# Minibinder substitutions against leucine-rich repeat-containing protein 51

The target was leucine-rich repeat-containing protein 51 from Percomorphaceae, possibly a single domain of it.

Target sequence: MDIYGPPVDLSFRSLNQVSDTLAVKPRNRQRYTKTNSAGKYVSCSMILNNNNLKNLIGLQDILSHFLVQPLKLMWLDVSFNQLKNIDPFLSELFELRVLYLHGNAIERMTDVDSLRELQHLRTITLHGNDIESKKGYRRYVVSTLPQLKMLDFSAVTRDERVMADVWFHPKNQQKRKLYTKPNTNEIV

Starting binder: MKVIAQVPKDDMKEFKELAKKYEMTYEVEEEDEYDVLLKIDVPYVKEAFRRFHENKWLWVIDD

The two are predicted to dock like this:
């Protein structure tokens, strides 16, 4: 089970930008010291919650600095920061399964669009951001992310998934066959 | 909801109390020197996962 690895814990460090992590040693808790010969952590998880991050510029660099396999990241917690956007680089973390973004300042629903590429993403949190107050917020996120099983610690229901398939396709042909595969693109 | 969670051995007392409180059933799949890997059925998703977040317990949906 150590393949999930202990998280690289950079939480509660008053970081103002992602590169500030390079001057900080992750909380080891003495039981989370597994590293390779280069001092990189054998872990697929990183925790950056409760800092002052306004963006994730430089995240790729710090993932490469701390992790043996940075693109194998499965778990990322950036909750309780000051993020205004969902960084497009996150769409390159193809193994990502859990993404915590709650308690930030994200407001645009279209920021979610790039996360569609994350085929393994099952769980996302966005509550406590301005995006949550937008009309149709939950429907937009569920329809945009067909792979998602949980939003804001609330399971995506079968009814929600069925309705999302209908709304994602303008011609609405899949409405006639409940429980069918995702709709085709009829715009062309 | 079924999940696979990694819980530190030092936290297993708290996990068992939460499992009773939120009616979670679980099986130990594996353990090493520091951690226990648990297969968990979580009926009260919102309540339980808030506590998982507070404890920094890693988990993934078992699909």
């Amino acid at each position: 089970m150590d393949i999930y690895g202990p998280p690289v814990d950079l939480s509660f460090r008053s970081l103002n930008q992602v590169s500030d992590t390079l001057a900080v040693k992750p909380r080891n808790r003495q039981r989370y010291t597994k590293t390779n010969s280069a001092g990189k952590y054998v872990s697929c998880s990183m925790i950056l919650n409760n800092n002052n991050l306004k963006n994730l510029i430089g995240l790729q660099d710090i993932l490469s600095h701390f992790l043996v396999q940075p693109l194998k990241l499965m778990w990322l917690d950036v909750s309780f920061n000051q993020l205004k956007n969902i960084d497009p680089f996150l769409s390159e973390l193809f193994e990502l399964r859990v993404l915590y973004l709650h308690g930030n300042a994200i407001e645009r629903m279209t920021d979610v669009d790039s996360l569609r590429e994350l085929q393994h993403l099952r769980t996302i949190t966005l509550h406590g951001n301005d995006i949550e107050s937008k009309k149709g917020y939950r429907r937009y996120v569920v329809s945009t992310l067909p792979q998602l099983k949980m939003l804001d610690f609330s399971a995506v229901t079968r009814d929600e998934r069925v309705m999302a398939d209908v709304w994602f396709h303008p011609k609405n042909q899949q409405k006639r066959k409940l429980y069918t595969k995702p709709n085709t693109n009829e715009i062309v | 909801m079924k999940v696979i969670a990694q819980v530190p051995k030092d936290d297993m007392k708290e996990f068992k109390e939460l499992a009773k409180k939120y009616e979670m059933t679980y099986e130990v799949e594996e353990e090493d020197e520091y951690d226990v890997l648990l297969k968990i059925d979580v009926p009260y998703v919102k309540e339980a996962f808030r506590r998982f977040h507070e404890n920094k317990w890693l988990w993934v949906i078992d699909d």

All structures and binding effects described here came from computation, not from experiment.

## Step 1: P8D

P8D, in the binder's first strand, ranked worse and was dropped. Proline had made no steady contact, whereas aspartate formed salt bridges with target R29 and R31 and packed against Q30. These contacts did not explain the loss; proline's backbone rigidity may have mattered more.

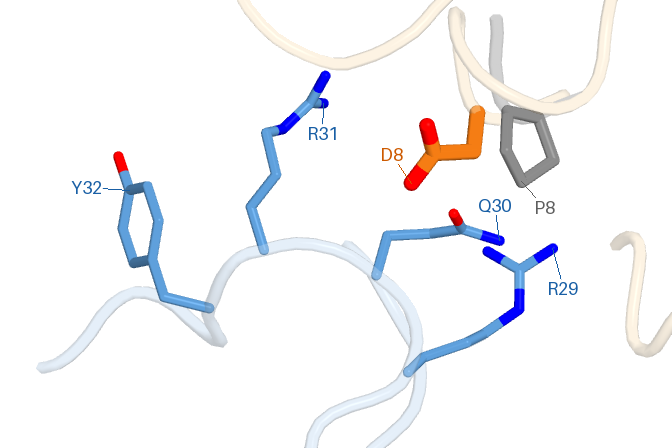
P8D near target R29, Q30 and R31, with the old side chain gray, the new one orange and target residues blue. Here and below, any dashes link polar atoms that lie close in one sampled model; the text follows the consensus of the predictions, so the two can differ.

## Step 2: L58P

L58P gave a predicted gain and entered the parent sequence. In the loop before the binder's last strand, proline touched target P7, S45 and W75, just as leucine had, while binder Q6 picked up packing on target G5. A more compact side chain may have suited this spot.

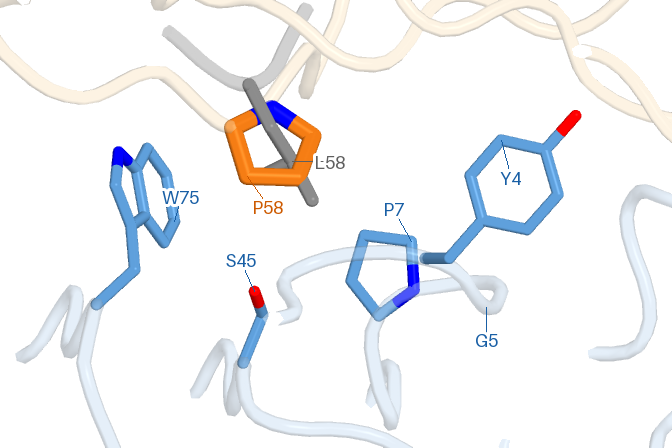
L58P beside target P7, S45 and W75.

## Step 3: E30K, R50E and K56R

Together, E30K, R50E and K56R ranked better, and all were carried forward. Strand position 30 had no steady contact either way, and helix position 50 kept resting on target F153. In the loop, R56 preserved lysine's salt bridge to target D9, hydrogen bond to S11 and packing on I47. It added a hydrogen bond to N49 but approached the like-charged R29. Binder Y34 lost contact with target R31. No single substitution could be credited.

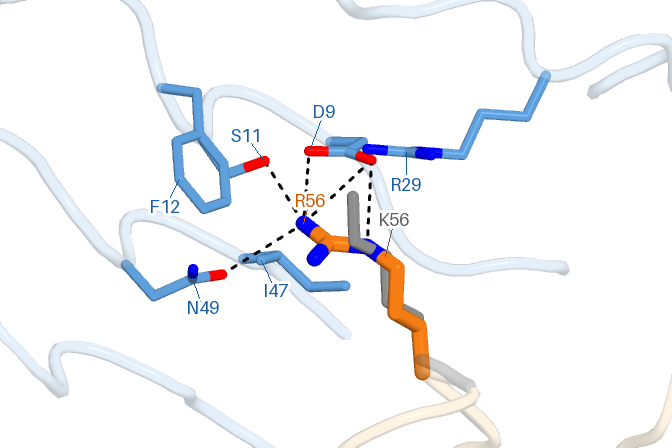
K56R among target D9, S11, R29, I47 and N49.

## Step 4: K46R, P58A and D62T

A large predicted loss followed K46R, P58A and D62T, so the parent sequence stood. Helix position 46 still packed on target F153 but lost its backbone hydrogen bond to it. A58 reached only target W75. Position 62 had no steady contact before or after, yet neighboring D63 lost its packing and salt bridge with target R122. Several contacts had gone at once, leaving the cause unclear.

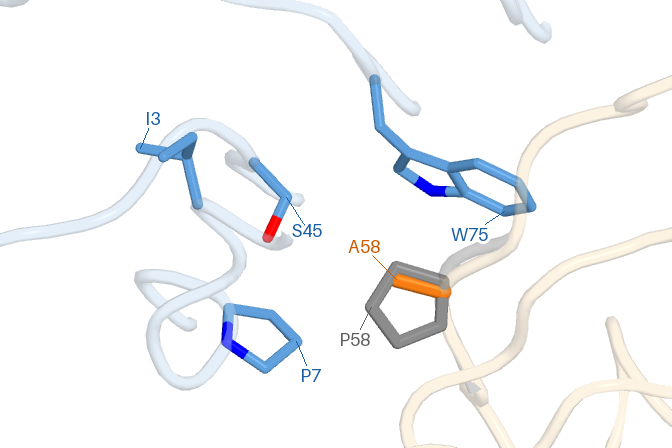
P58A with target P7, S45 and W75.

## Step 5: V60L

V60L, in the last strand, was predicted to diminish binding and was discarded. Leucine kept valine's contacts with target I3 and R97 and added M1 and M74. Broader contact evidently did not help, perhaps because β-branched valine suited the strand better.

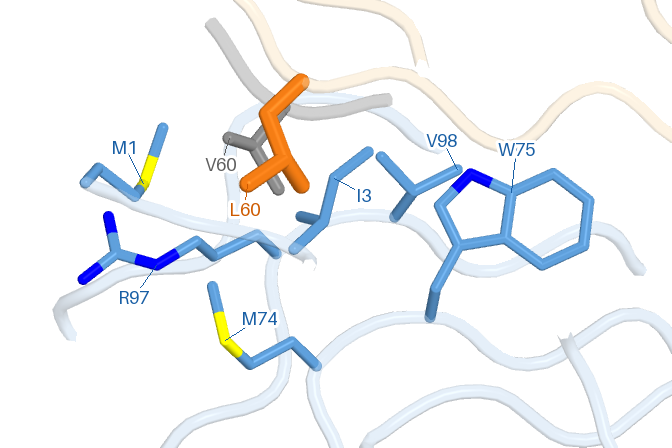
V60L near target M1, I3, M74 and R97.

## Step 6: H53L

The parent sequence was retained after H53L ranked worse. From the second helix, histidine had hydrogen-bonded to target D77 and packed on Y100, H102 and F153. Leucine kept only Y100 and F153, suggesting that this partly polar site needed a hydrogen-bonding partner. Elsewhere, binder Q6 gained a hydrogen bond to the target Y4 backbone, and binder V60 left target I3.

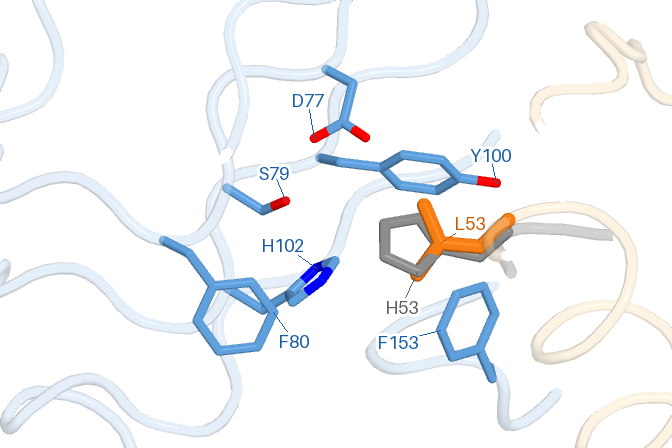
H53L facing target D77, Y100, H102 and F153.

## Step 7: D35E

D35E left the ranking about level and was not adopted. In the third strand, aspartate's salt bridge with target R31 gave way to glutamate packing on target P6. Either the bridge contributed little or the new contact offset its loss.

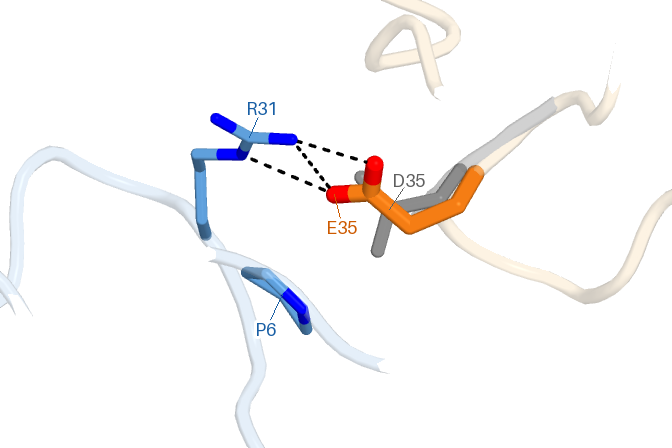
D35E near target P6 and R31.

## Step 8: P58A

On its own, P58A made little predicted difference, and proline stayed. Alanine gave up target P7 and S45 but held W75, consistent with a small side chain sufficing here. The loss in step 4 therefore probably involved K46R, D62T or the combination.

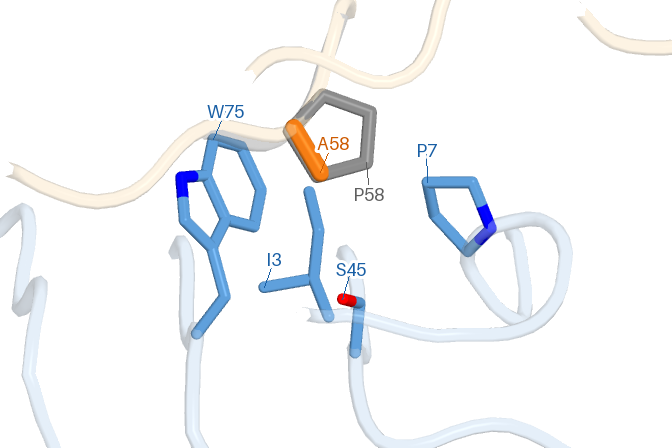
The single substitution P58A beside target P7, S45 and W75.

## Step 9: I4R, D35P and F49L

The set I4R, D35P and F49L ranked far worse and was rejected. In the first strand, I4 had only grazed target I3, while R4 formed a salt bridge with target D2. P35 traded the bridge to target R31 for packing on P6. Helix residue L49 touched target M150 and F153, as phenylalanine had, and binder Q6 gained target Y4. A proline in a strand or the missing aromatic ring could have been costly, but neither was isolated.

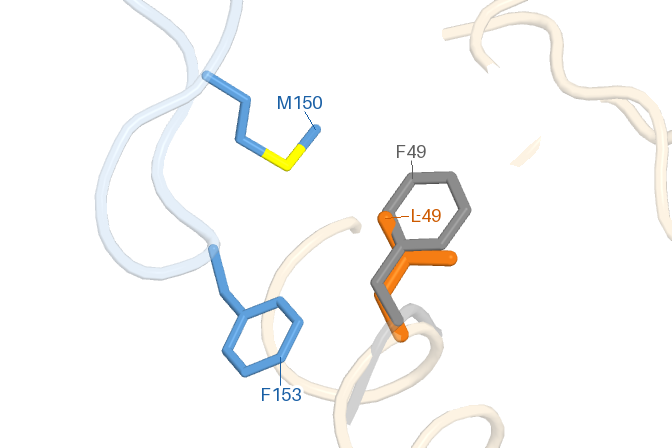
F49L against target M150 and F153.

## Step 10: I61N

I61N brought a large predicted loss and was set aside. In the last strand, isoleucine had packed on target R122 and K149, plausibly along their hydrocarbon stems. With the polar asparagine, the binder could not be placed reliably, so its new contacts were unknown.

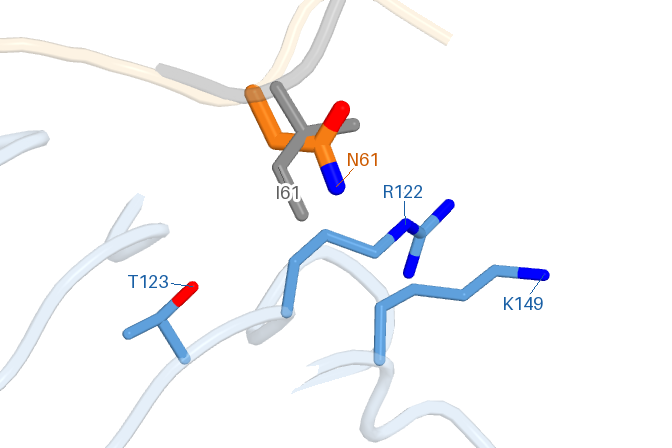
I61N overlaid on the earlier design's pose, near target R122 and K149.

## Step 11: L37Q

Predicted binding was essentially unchanged by L37Q, which was not kept. This third-strand position exchanged packing on target I3 for a hydrogen bond to that residue's backbone. Polar and nonpolar contacts appeared to serve about equally well.

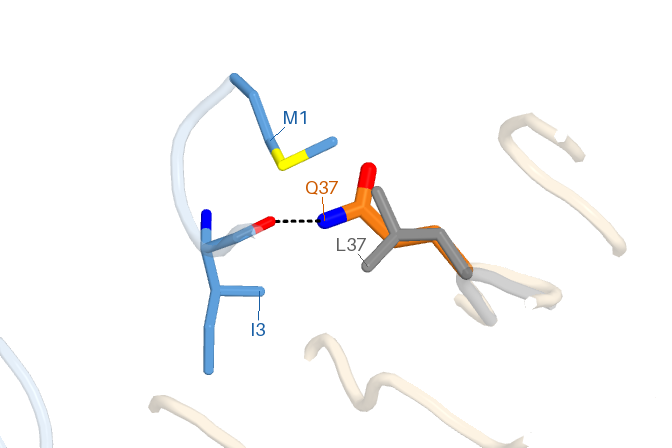
L37Q next to target I3.

## Step 12: R56A

R56A ranked about even with the parent sequence, which stayed in place. Alanine only brushed target P7 and I47, giving up the salt bridge to D9 and hydrogen bonds to S11 and N49. Binder Q6 gained a hydrogen bond to the target Y4 backbone, and V60 lost target I3. Arginine's polar network seemed to offer little net benefit, possibly because of repulsion from target R29 or the cost of shedding water.

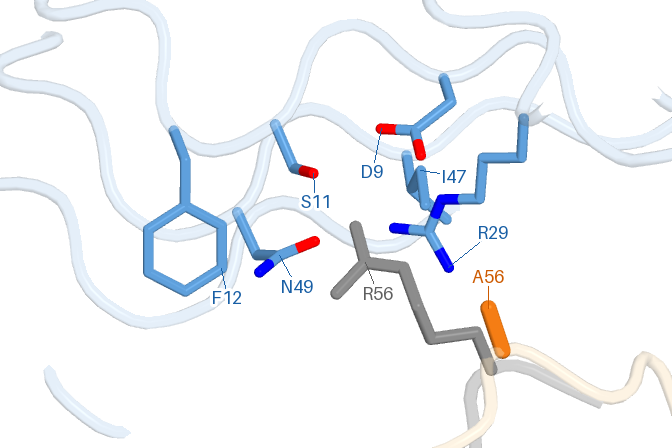
R56A among target D9, S11, R29, I47 and N49.

## Step 13: Q6I

Q6I was predicted to boost binding and joined the parent sequence. Glutamine in the first strand had packed only on target G5, whereas isoleucine covered I3, Y4 and G5. Binder Y34 also regained target R31. A nonpolar, strand-favoring side chain plausibly fitted this largely uncharged stretch of the target's N-terminal loop.

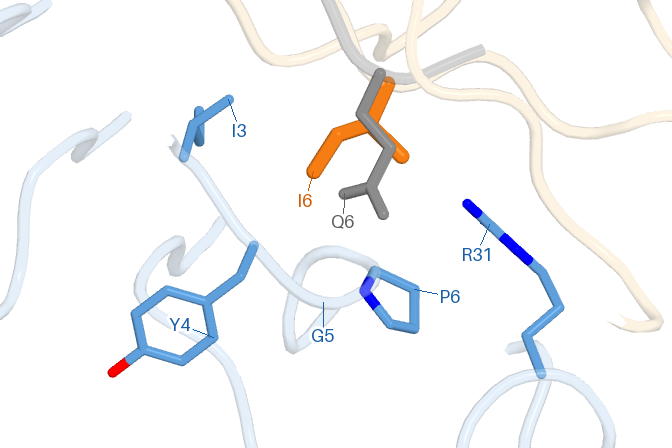
Q6I along target I3, Y4 and G5.

## Step 14: H53W

H53W ranked far worse and went no further. In the current parent sequence, histidine hydrogen-bonded to target D77, S79 and H102 while packing on Y100, H102 and F153. The tryptophan variant had no trustworthy bound arrangement. Taken with H53L, this suggested that the site required both histidine's modest size and its polarity.

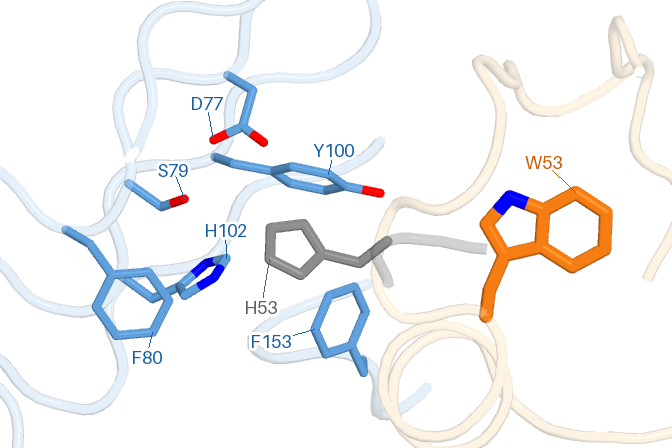
H53W laid onto the earlier design's pose, near target D77, S79, Y100, H102 and F153.

## Step 15: I6Q, W59Y and I61V

Combining I6Q, W59Y and I61V produced a predicted loss, and none was retained. Q6 lost packing on target Y4 but hydrogen-bonded to the G5 backbone. In the last strand, Y59 preserved tryptophan's hydrogen bond to target Y100 and packing on M150. It gained V98 but lost T123 and the backbone hydrogen bond to W75. V61 held target R122 but not K149. Binder M1 and V45 gained target K149 and A155, respectively. Undoing step 13 could alone have explained the decline, leaving the other substitutions unresolved.

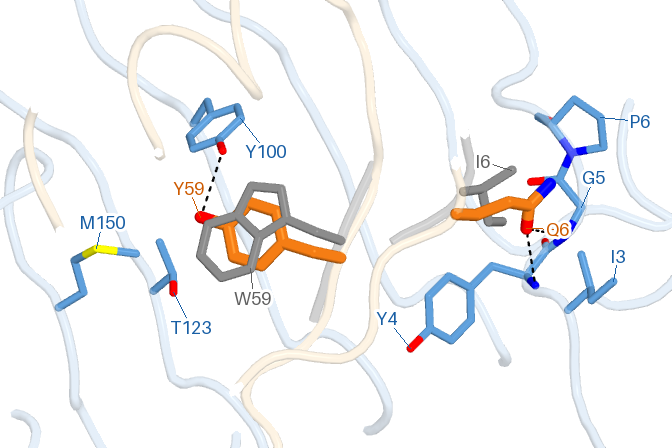
W59Y near target Y100, T123 and M150, and I6Q near target I3, Y4 and G5.

## Step 16: I61R

I61R was predicted to diminish binding sharply and was discarded. Arginine still packed on target R122 and K149, but binder D63 lost its salt bridge to R122. A positive charge beside two basic residues was probably unfavorable and, like I61N, pointed to a need for a nonpolar side chain.

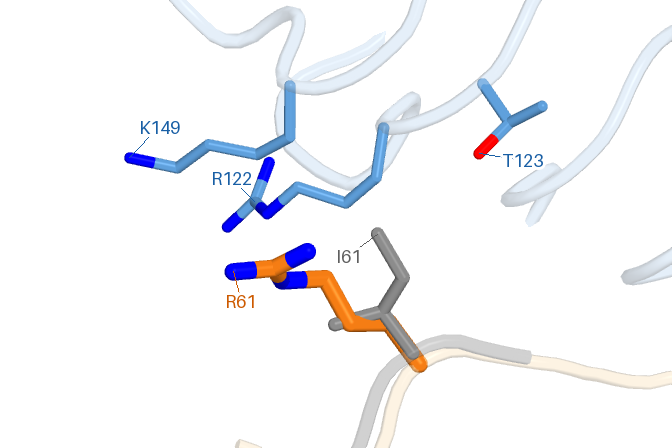
I61R beside target R122 and K149.

## Step 17: P8Q, D35S and E50Q

With P8Q, D35S and E50Q the design ranked worse, leaving the parent sequence unchanged. Position 8 shifted from target R31 to Q30, S35 lost the salt bridge to R31, and binder Y34 also let go of it. Q50 stayed on target F153, but binder K46 lost its backbone hydrogen bond there. Reduced contact with R31 may have contributed, though the substitutions were not separated.

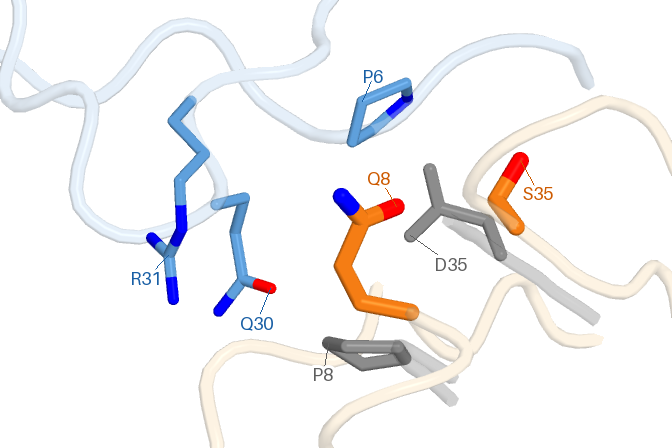
P8Q and D35S near target P6, Q30 and R31.

## What the predictions favored

The best design came from step 13 and carried Q6I, E30K, R50E, K56R and L58P. It ranked far better than the start, with a confidently predicted interface.

Final binder: MKVIAIVPKDDMKEFKELAKKYEMTYEVEKEDEYDVLLKIDVPYVKEAFERFHENRWPWVIDD

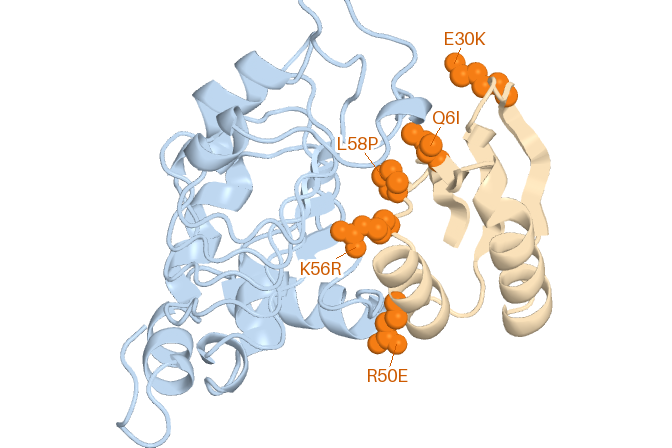
The final complex, with the target pale blue, the binder pale orange and side chains differing from the start as orange spheres.

The predictions most clearly favored histidine at binder position 53, hydrogen-bonding among target D77, S79 and H102, and nonpolar isoleucine at 61, against target R122 and K149. They also preferred isoleucine at 6 along the target's N-terminal loop, valine at 60, proline at 8 and a compact residue at 58 beside target W75.

Binder W59 against target Y100 and M150, K46 and F49 on target F153, and D63 paired with target R122 rounded out the modelled interface, although none was tested alone. Positions 35, 37 and 56 each tolerated a substitution.

The changes to avoid were leucine or tryptophan at 53, polar or positive side chains at 61, leucine at 58 or 60, and aspartate at 8. Extra salt bridges or broader contact did not by themselves improve predicted binding.